The target is small ribosomal subunit protein bS6 from Verrucomicrobiota.

Target sequence: MKRKYEGLIVLDTRGKEDTVDTIVSKIGRDMELEGARLEQIDHLGKRKFPYGSKKLTEGYFVNYIIEADTASLKMVEAKLRLSNEVHQQNFFRLEA

Starting binder sequence: NFLANLTDEQARRLAKIIDVEVKEARTEFEEIKKIESKRERRRNLRALARALQRILLIILRVNSPLLEGVHDMAITLFFEVTDEEERS

Here is the predicted structure of the unmutated complex.
């Protein structure tokens, strides 16, 4: 059964050859390849981290709204964990 | 969206509301860490992470320098909570 998820993704774009837009699109395609349907992508912008506890001093925030079943969501999360561009990912179900 | 068009007074009022909510969330985090049941603790950490993510989305969408202080508080706590969830 497919459900909607909201994922706030923190990207590390420093030193990457690709533009932010290219990286965001690549991440979206990775989600689709794993069986998610993209509904919305919101660029939220770059922010500096106040403490650097994540070994990253800044990140680019993007919010993805996707539709996926549980298996597809797990595959999306696994794929993003391997991405050099994805610093952090957090998906939450939008509907009960 | 109404979040993109806040006046400075509205943004300052929102900052005060978020400040209280994040401080309460930090207190809640300290209580959650004391929960003995790993299943219950993980469930509560996930719920807290969800609440903080929603606060962060509001801050990021408003995108006002008047919210920089609460953004720093919220993102710091959010990373602490999600790190603890991963360890659990």
């Amino acid at each position: 059964m497919k459900r909607k998820y909201e994922g706030l993704i923190v990207l590390d774009t420093r030193g990457k050859e690709d533009t932010v837009d290219t990286i965001v699109s690549k991440i979206g395609r990775d989600m689709e390849l794993e069986g998610a349907r993209l509904e919305q992508i919101d660029h939220l912008g770059k922010r500096k981290f106040p403490y650097g506890s994540k070994k990253l001093t800044e990140g680019y925030f993007v919010n993805y709204i996707i539709e996926a079943d549980t298996a597809s969501l797990k595959m999306v999360e696994a794929k993003l964990r391997l991405s050099n561009e994805v610093h952090q990912q957090n998906f939450f179900r939008l509907e009960a | 969206n109404f979040l993109a068009n806040l006046t400075d007074e509205q943004a300052r009022r929102l900052a005060k509301i978020i400040d209280v909510e994040v401080k309460e969330a930090r207190t809640e985090f300290e209580e959650i860490k004391k929960i003995e049941s790993k299943r219950e603790r993980r469930r509560n950490l996930r719920a807290l992470a969800r609440a903080l993510q929603r606060i962060l989305l509001i801050i990021l969408r408003v995108n006002s320098p008047l919210l920089e202080g609460v953004h720093d508080m919220a993102i710091t706590l959010f990373f602490e909570v999600t790190d603890e969830e991963e360890r659990s």

All structures and effects described here come from computational prediction, and none has been measured.

The first candidate changes histidine 71 to phenylalanine in helix 3 of the binder, where the histidine rests against the target's Arg47. It ranks higher than the starting design and becomes the best design so far. Phe71 keeps the contact with Arg47 and also reaches the target's Phe61, while the binder's Leu57 loses touch with the target's Glu6. The larger, less polar ring probably gives better cover to the surface formed by Phe61 and the arginine's long side chain.

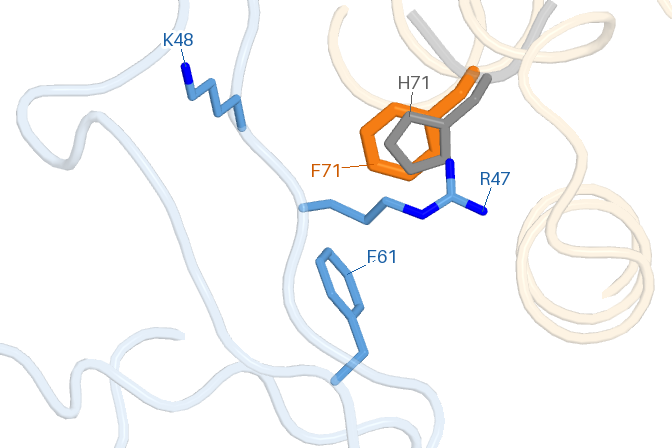
Histidine 71 to phenylalanine, with the old side chain in gray, the new one in orange and the target's Arg47, Lys48 and Phe61 in blue. Dashes in these pictures mark polar contacts in a single prediction; a bond that most other predictions lack is treated as absent in the text.

The second candidate changes arginine 50 to aspartate and leucine 60 to lysine, both in helix 2. Arg50 lies against the target's Phe92 and hydrogen-bonds to the backbone of its Arg93, while Leu60 meets the target's Leu8, Leu44, Arg47 and Phe61. The candidate scores far below the best design so far and is dropped. It has no reliably predicted placement on the target, so its contacts cannot be described. Aspartate probably cannot replace the arginine's reach and hydrogen bond, and lysine would bring a positive charge into a largely nonpolar patch beside Arg47. Either change, or both, could be responsible.

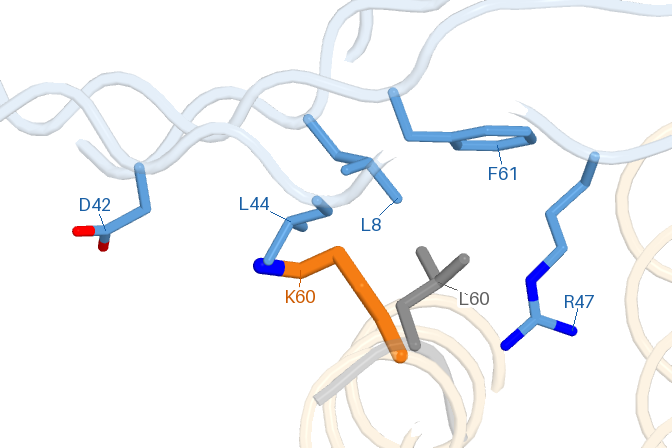
Leucine 60 to lysine, laid onto the earlier design's pose, with the target's Leu8, Asp42, Leu44, Arg47 and Phe61.

In helix 3, the next candidate changes leucine 67 to phenylalanine and threonine 82 to valine. Leu67 has no consistent contact with the target, and Thr82 hydrogen-bonds to the target's Gln88. Predicted binding is essentially unchanged, and neither change is kept. Phe67 stays off the interface, and Val82, lacking a hydroxyl, only grazes the target's Gln88 and Asn90. Elsewhere, the binder's Leu57 regains the target's Glu6, and the binder's Asn63 hydrogen-bonds to the target's Arg47. The Thr82 bond appears dispensable, although these gains may mask its loss.

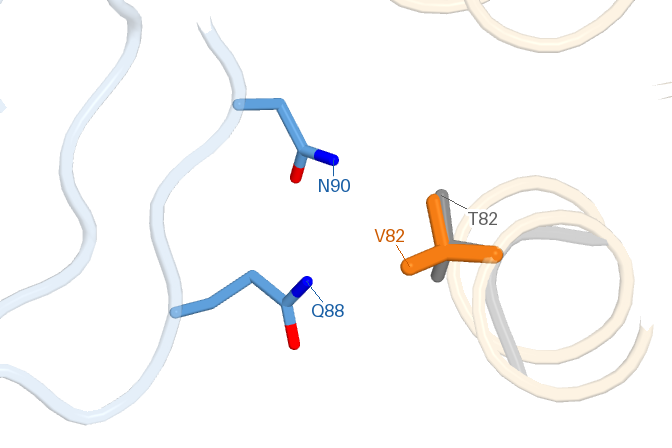
Threonine 82 to valine, with the target's Gln88 and Asn90.

Valine 62 to alanine shortens a helix 2 residue that does not engage the target. This candidate ranks level with the best design so far and is set aside. Ala62 is also clear of the target, which probably explains why the smaller side chain matters so little.

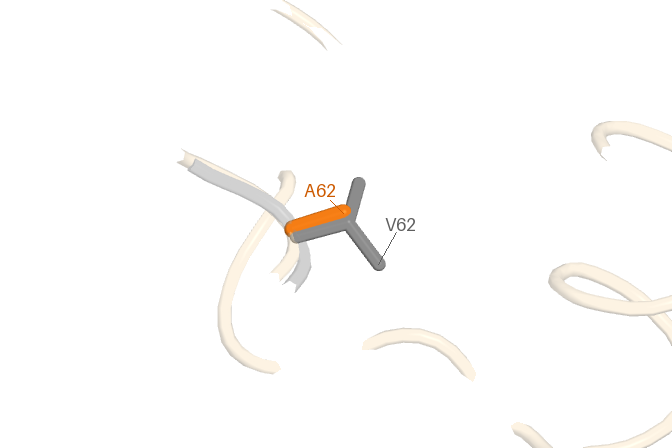
Valine 62 to alanine, with no target residue near enough to be drawn.

Another candidate changes glutamate 68 to aspartate in helix 3, where the glutamate has no lasting partner on the target. Predicted binding stays about the same, so Glu68 remains. Asp68 does form a salt bridge with the target's Arg47. An exposed ion pair may gain little over the interactions that both charges already have with water.

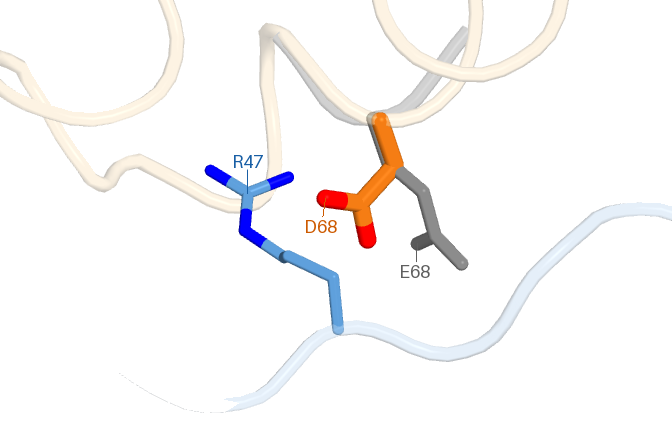
Glutamate 68 to aspartate, with the target's Arg47.

The sixth candidate combines leucine 57 to isoleucine in helix 2 with aspartate 72 to valine in helix 3. Leu57 touches the target's Leu8 and Asn63, and Asp72 sits against the target's Pro50. The pair scores on a par with the best design so far and is not adopted. Ile57 keeps Leu8 but trades Asn63 for Glu6, and Val72 still meets Pro50. The binder's Glu68 gains a salt bridge with the target's Arg47, while its Ile75 loses the target's Phe49. Both new side chains seem to supply packing comparable to the old, and the charge at position 72 appears unnecessary in this combination.

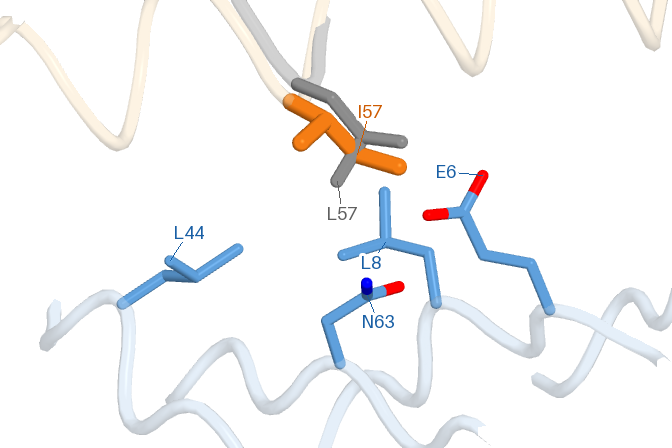
Leucine 57 to isoleucine, with the target's Glu6, Leu8, Leu44 and Asn63.

Arginine 61 to lysine in helix 2 is next paired with phenylalanine 79 to tyrosine in helix 3. Arg61 forms salt bridges with the target's Glu6 and Asp42, and Phe79 lies against the target's Phe49, Lys54 and Gln88. This candidate ranks lower than the best design so far and is discarded. Lys61 loses the salt bridges and only brushes the target's Asp42 and Leu44, whereas Tyr79 retains the phenylalanine's partners. The binder's Thr82 also loses its bond to Gln88, and its Leu57 picks up Glu6. A likely cause is that lysine cannot span the acidic pair as arginine's broad, branched tip does, though a cost from the tyrosine cannot be excluded.

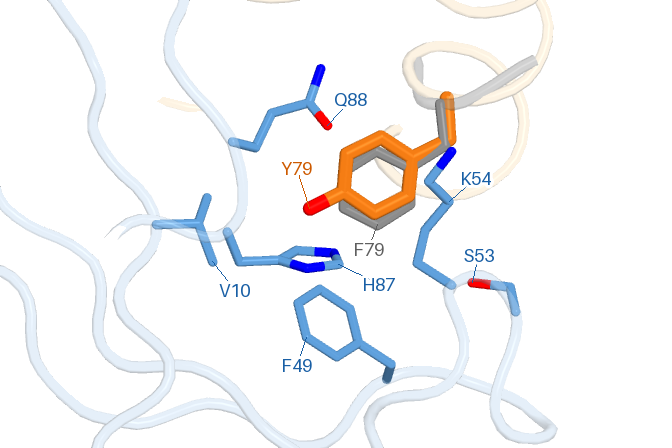
Phenylalanine 79 to tyrosine, with nearby target residues including Phe49, Lys54 and Gln88.

The eighth candidate changes glutamate 9 to glycine and isoleucine 17 to glutamate in helix 1, where neither residue is in regular contact with the target. It is predicted to boost binding and becomes the best design so far, carrying both changes forward with Phe71. The new residues also lie off the interface, and the only contact gained is between the binder's Leu57 and the target's Glu6. That contact has also appeared in candidates that rank level or lower, so the contacts do not explain the improvement. An indirect effect on the binder's fold is possible, and neither change can be credited alone.

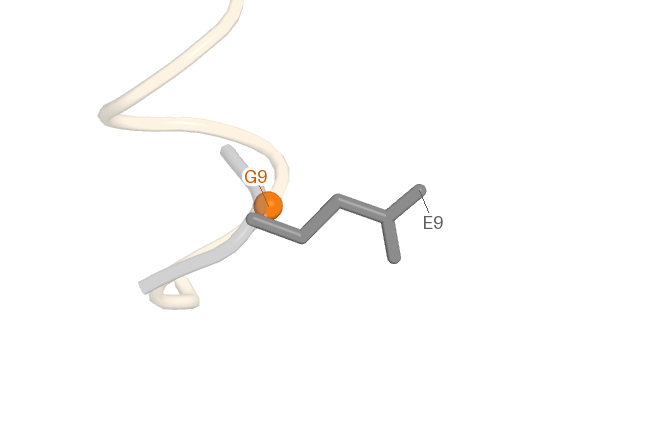
Glutamate 9 to glycine, with no target residue within drawing range.

The following candidate changes leucine 45 to alanine in helix 2 and leucine 66 to alanine in helix 3. Neither leucine has a stable contact with the target. Predicted binding is about the same as for the best design so far, and both leucines stay. The alanines are likewise off the interface, although the binder's Leu57 loses the target's Leu8. The bulk of these leucines seems unnecessary for presenting the binding face.

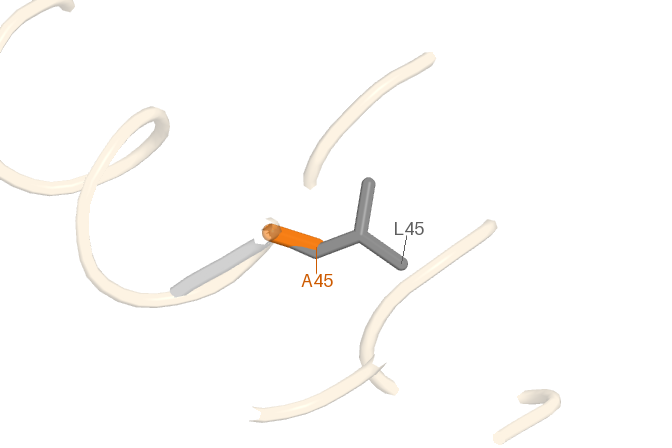
Leucine 45 to alanine, with no target residue close enough to show.

Leucine 66 to alanine is then combined with glycine 69 to asparagine, another helix 3 position without a regular target partner. The candidate ranks alongside the best design so far and is not retained. Neither new residue engages the target, and position 69 appears to have room for a polar side chain.

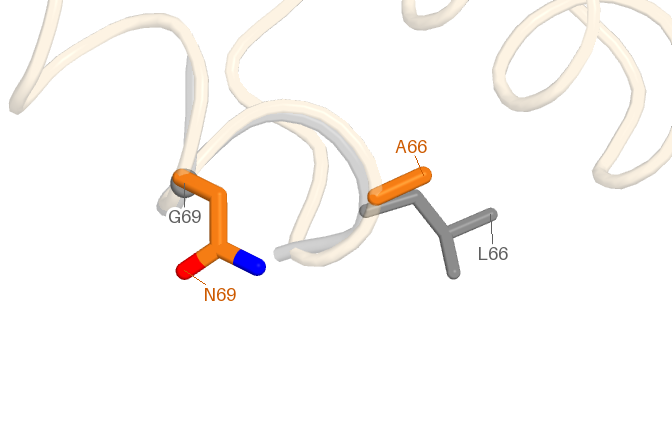
Leucine 66 to alanine and glycine 69 to asparagine, with no target residue near enough to be drawn.

Alanine 51 to valine enlarges a helix 2 residue that follows Arg50 but has no consistent target contact itself. The change leaves predicted binding about where it was and is dropped. Val51 does not engage the target either, plausibly because adjacent residues in a helix point in different directions.

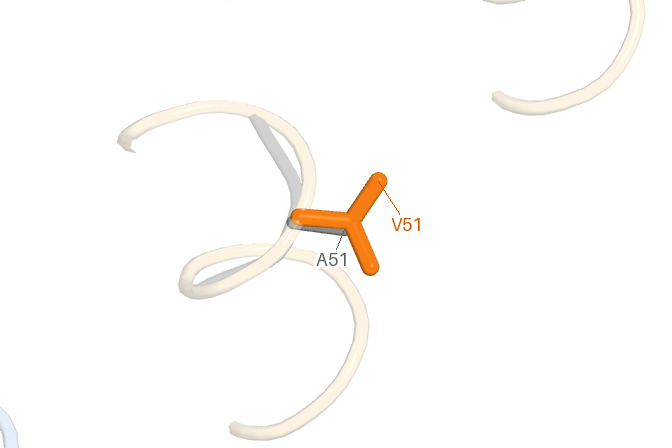
Alanine 51 to valine, with no target residue within drawing range.

The twelfth candidate changes glutamate 84 to leucine near the end of helix 3, where the glutamate is not part of the interface. It scores about the same as the best design so far, so Glu84 stays. Leu84 finds no lasting partner, and its nonpolar surface presumably has nothing on the target to bury against.

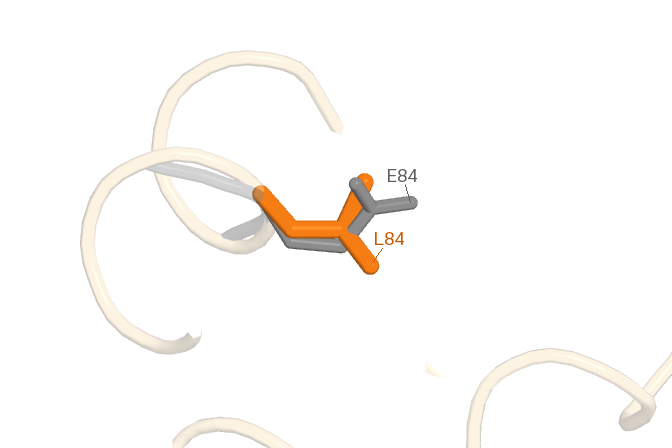
Glutamate 84 to leucine, with no target residue close enough to show.

Glutamate 68 to aspartate is tried again, now alongside the helix 1 changes, with the glutamate still lacking a firm target contact. Predicted binding is effectively unchanged, and the change is not kept. Asp68 again forms a salt bridge with the target's Arg47, supporting the inference that this ion pair adds little.

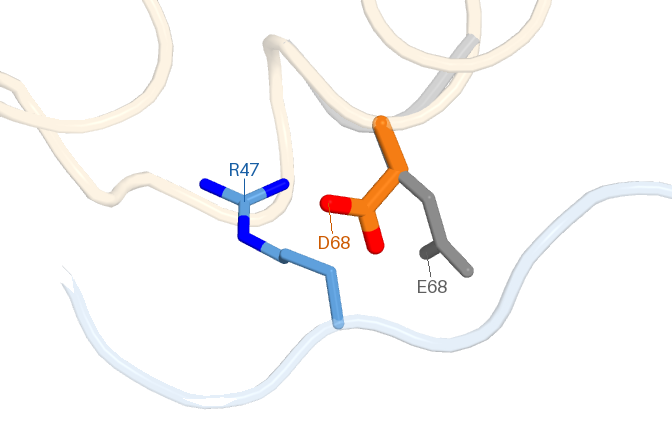
Glutamate 68 to aspartate, with Arg47 of the target.

Another candidate joins leucine 66 to alanine with glutamate 84 to leucine, both at helix 3 positions outside the interface. It ranks neither clearly higher nor lower than the best design so far and is set aside. Neither new side chain engages the target, consistent with the tolerance seen earlier at both positions.

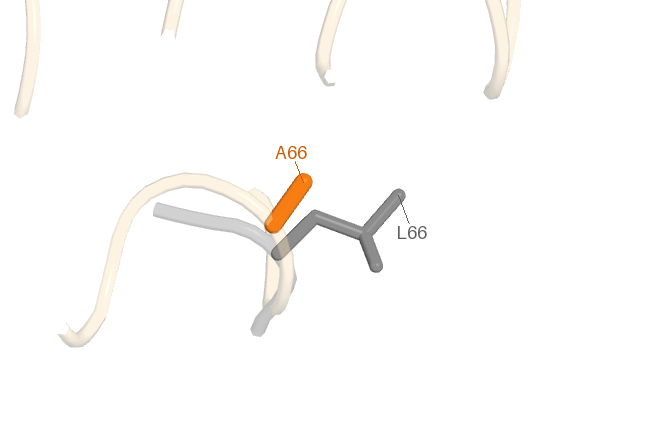
Leucine 66 to alanine, with no target residue near enough to be drawn.

The next candidate changes alanine 49 to aspartate in helix 2 and phenylalanine 79 to lysine in helix 3. Ala49 lightly touches the target's Phe92, and Phe79 now rests on the target's Phe49 and Gln88. The pair is predicted to diminish binding sharply and is discarded. Asp49 meets Phe92 and hydrogen-bonds to the target's Asn90, but Lys79 loses the ring's partners and only skims the target's Tyr51. The binder's Phe78 gains contact with Gln88, and its Leu60 loses the target's Leu8. Lost aromatic packing at position 79 is a plausible cause, as is the cost of partly burying a charge beside Phe92, and the two cannot be separated.

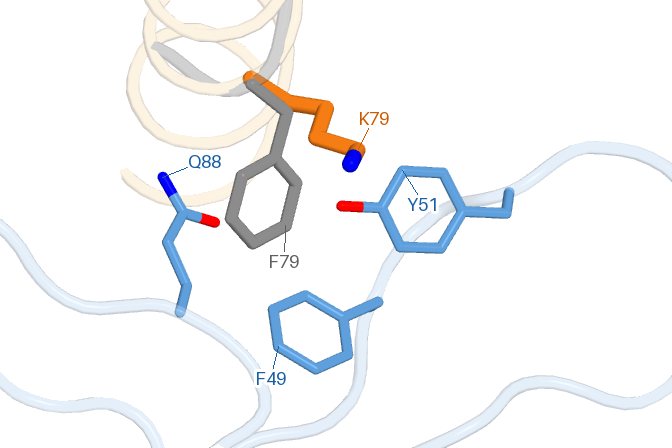
Phenylalanine 79 to lysine, with the target's Phe49, Tyr51 and Gln88.

Arginine 50 to asparagine replaces, on its own, the helix 2 side chain that lies against the target's Phe92 and bonds to the backbone of its Arg93. Predicted binding is greatly reduced, and Arg50 stays. Asn50 still touches Phe92 but hydrogen-bonds to the target's Asn90 instead of Arg93. The binder's Arg46 also switches to Asn90, losing Phe92 and its bond to the backbone of the target's Phe91. The binder's Gln53 gains bonds to Asn90 and the backbone of the target's Glu6, while its Leu57 loses Leu8. The long arginine probably holds helix 2 in register along this strand, which would also fit the large drop in the candidate carrying Asp50.

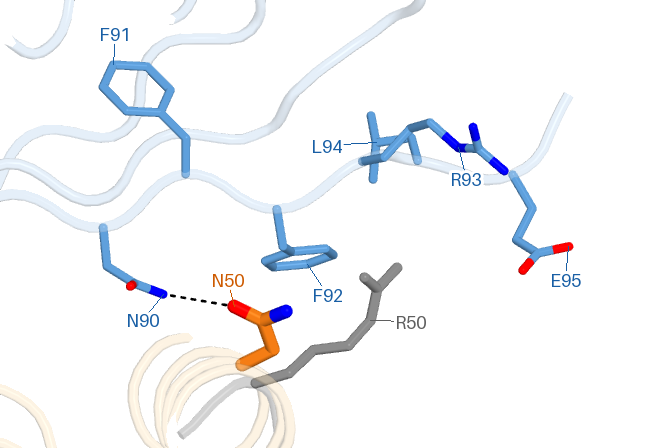
Arginine 50 to asparagine, with the target's residues from Asn90 to Glu95, including Phe92 and Arg93.

The best design overall carries histidine 71 to phenylalanine, glutamate 9 to glycine and isoleucine 17 to glutamate. It ranks far higher than the starting design, and its interface is predicted with confidence.

Final binder sequence: NFLANLTDGQARRLAKEIDVEVKEARTEFEEIKKIESKRERRRNLRALARALQRILLIILRVNSPLLEGVFDMAITLFFEVTDEEERS

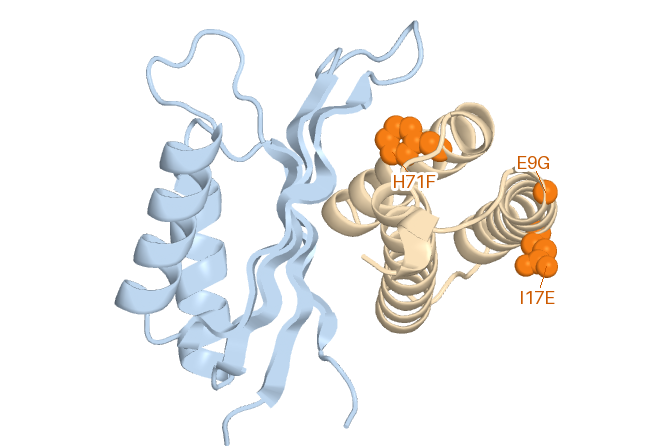
The final complex, with the target in pale blue, the binder in pale orange and the side chains that differ from the start as orange spheres.

The predictions favor a binder that lays helices 2 and 3 across the target's strands and the loop holding Phe49 and Pro50. On helix 2, the clearest preference is for arginine at position 50, reaching over the target's Phe92 to the backbone of Arg93. The binder's Arg46 and Gln53, neither of them varied, add hydrogen bonds to the backbone of the same strand. Position 57 appears to accept leucine or isoleucine against the target's Leu8. Leucine at 60 for the nonpolar patch and arginine at 61 for the target's Glu6 and Asp42 also seem preferred, though each is tested only in a paired change.

On helix 3, the predictions favor phenylalanine over histidine at position 71, against the target's Arg47 and Phe61. The binder's Ile75, Phe78 and Phe79 extend this packing over the target's Phe49, Pro50, Gln88 and Asn90. Gly9 and Glu17 in helix 1 are favored as a pair, for reasons the contacts do not reveal.

The predictions argue chiefly against shortening Arg50 and, less certainly, against placing charges at binder positions 49, 60 or 79. An added salt bridge from position 68 brings no predicted gain, nor do most changes away from the interface.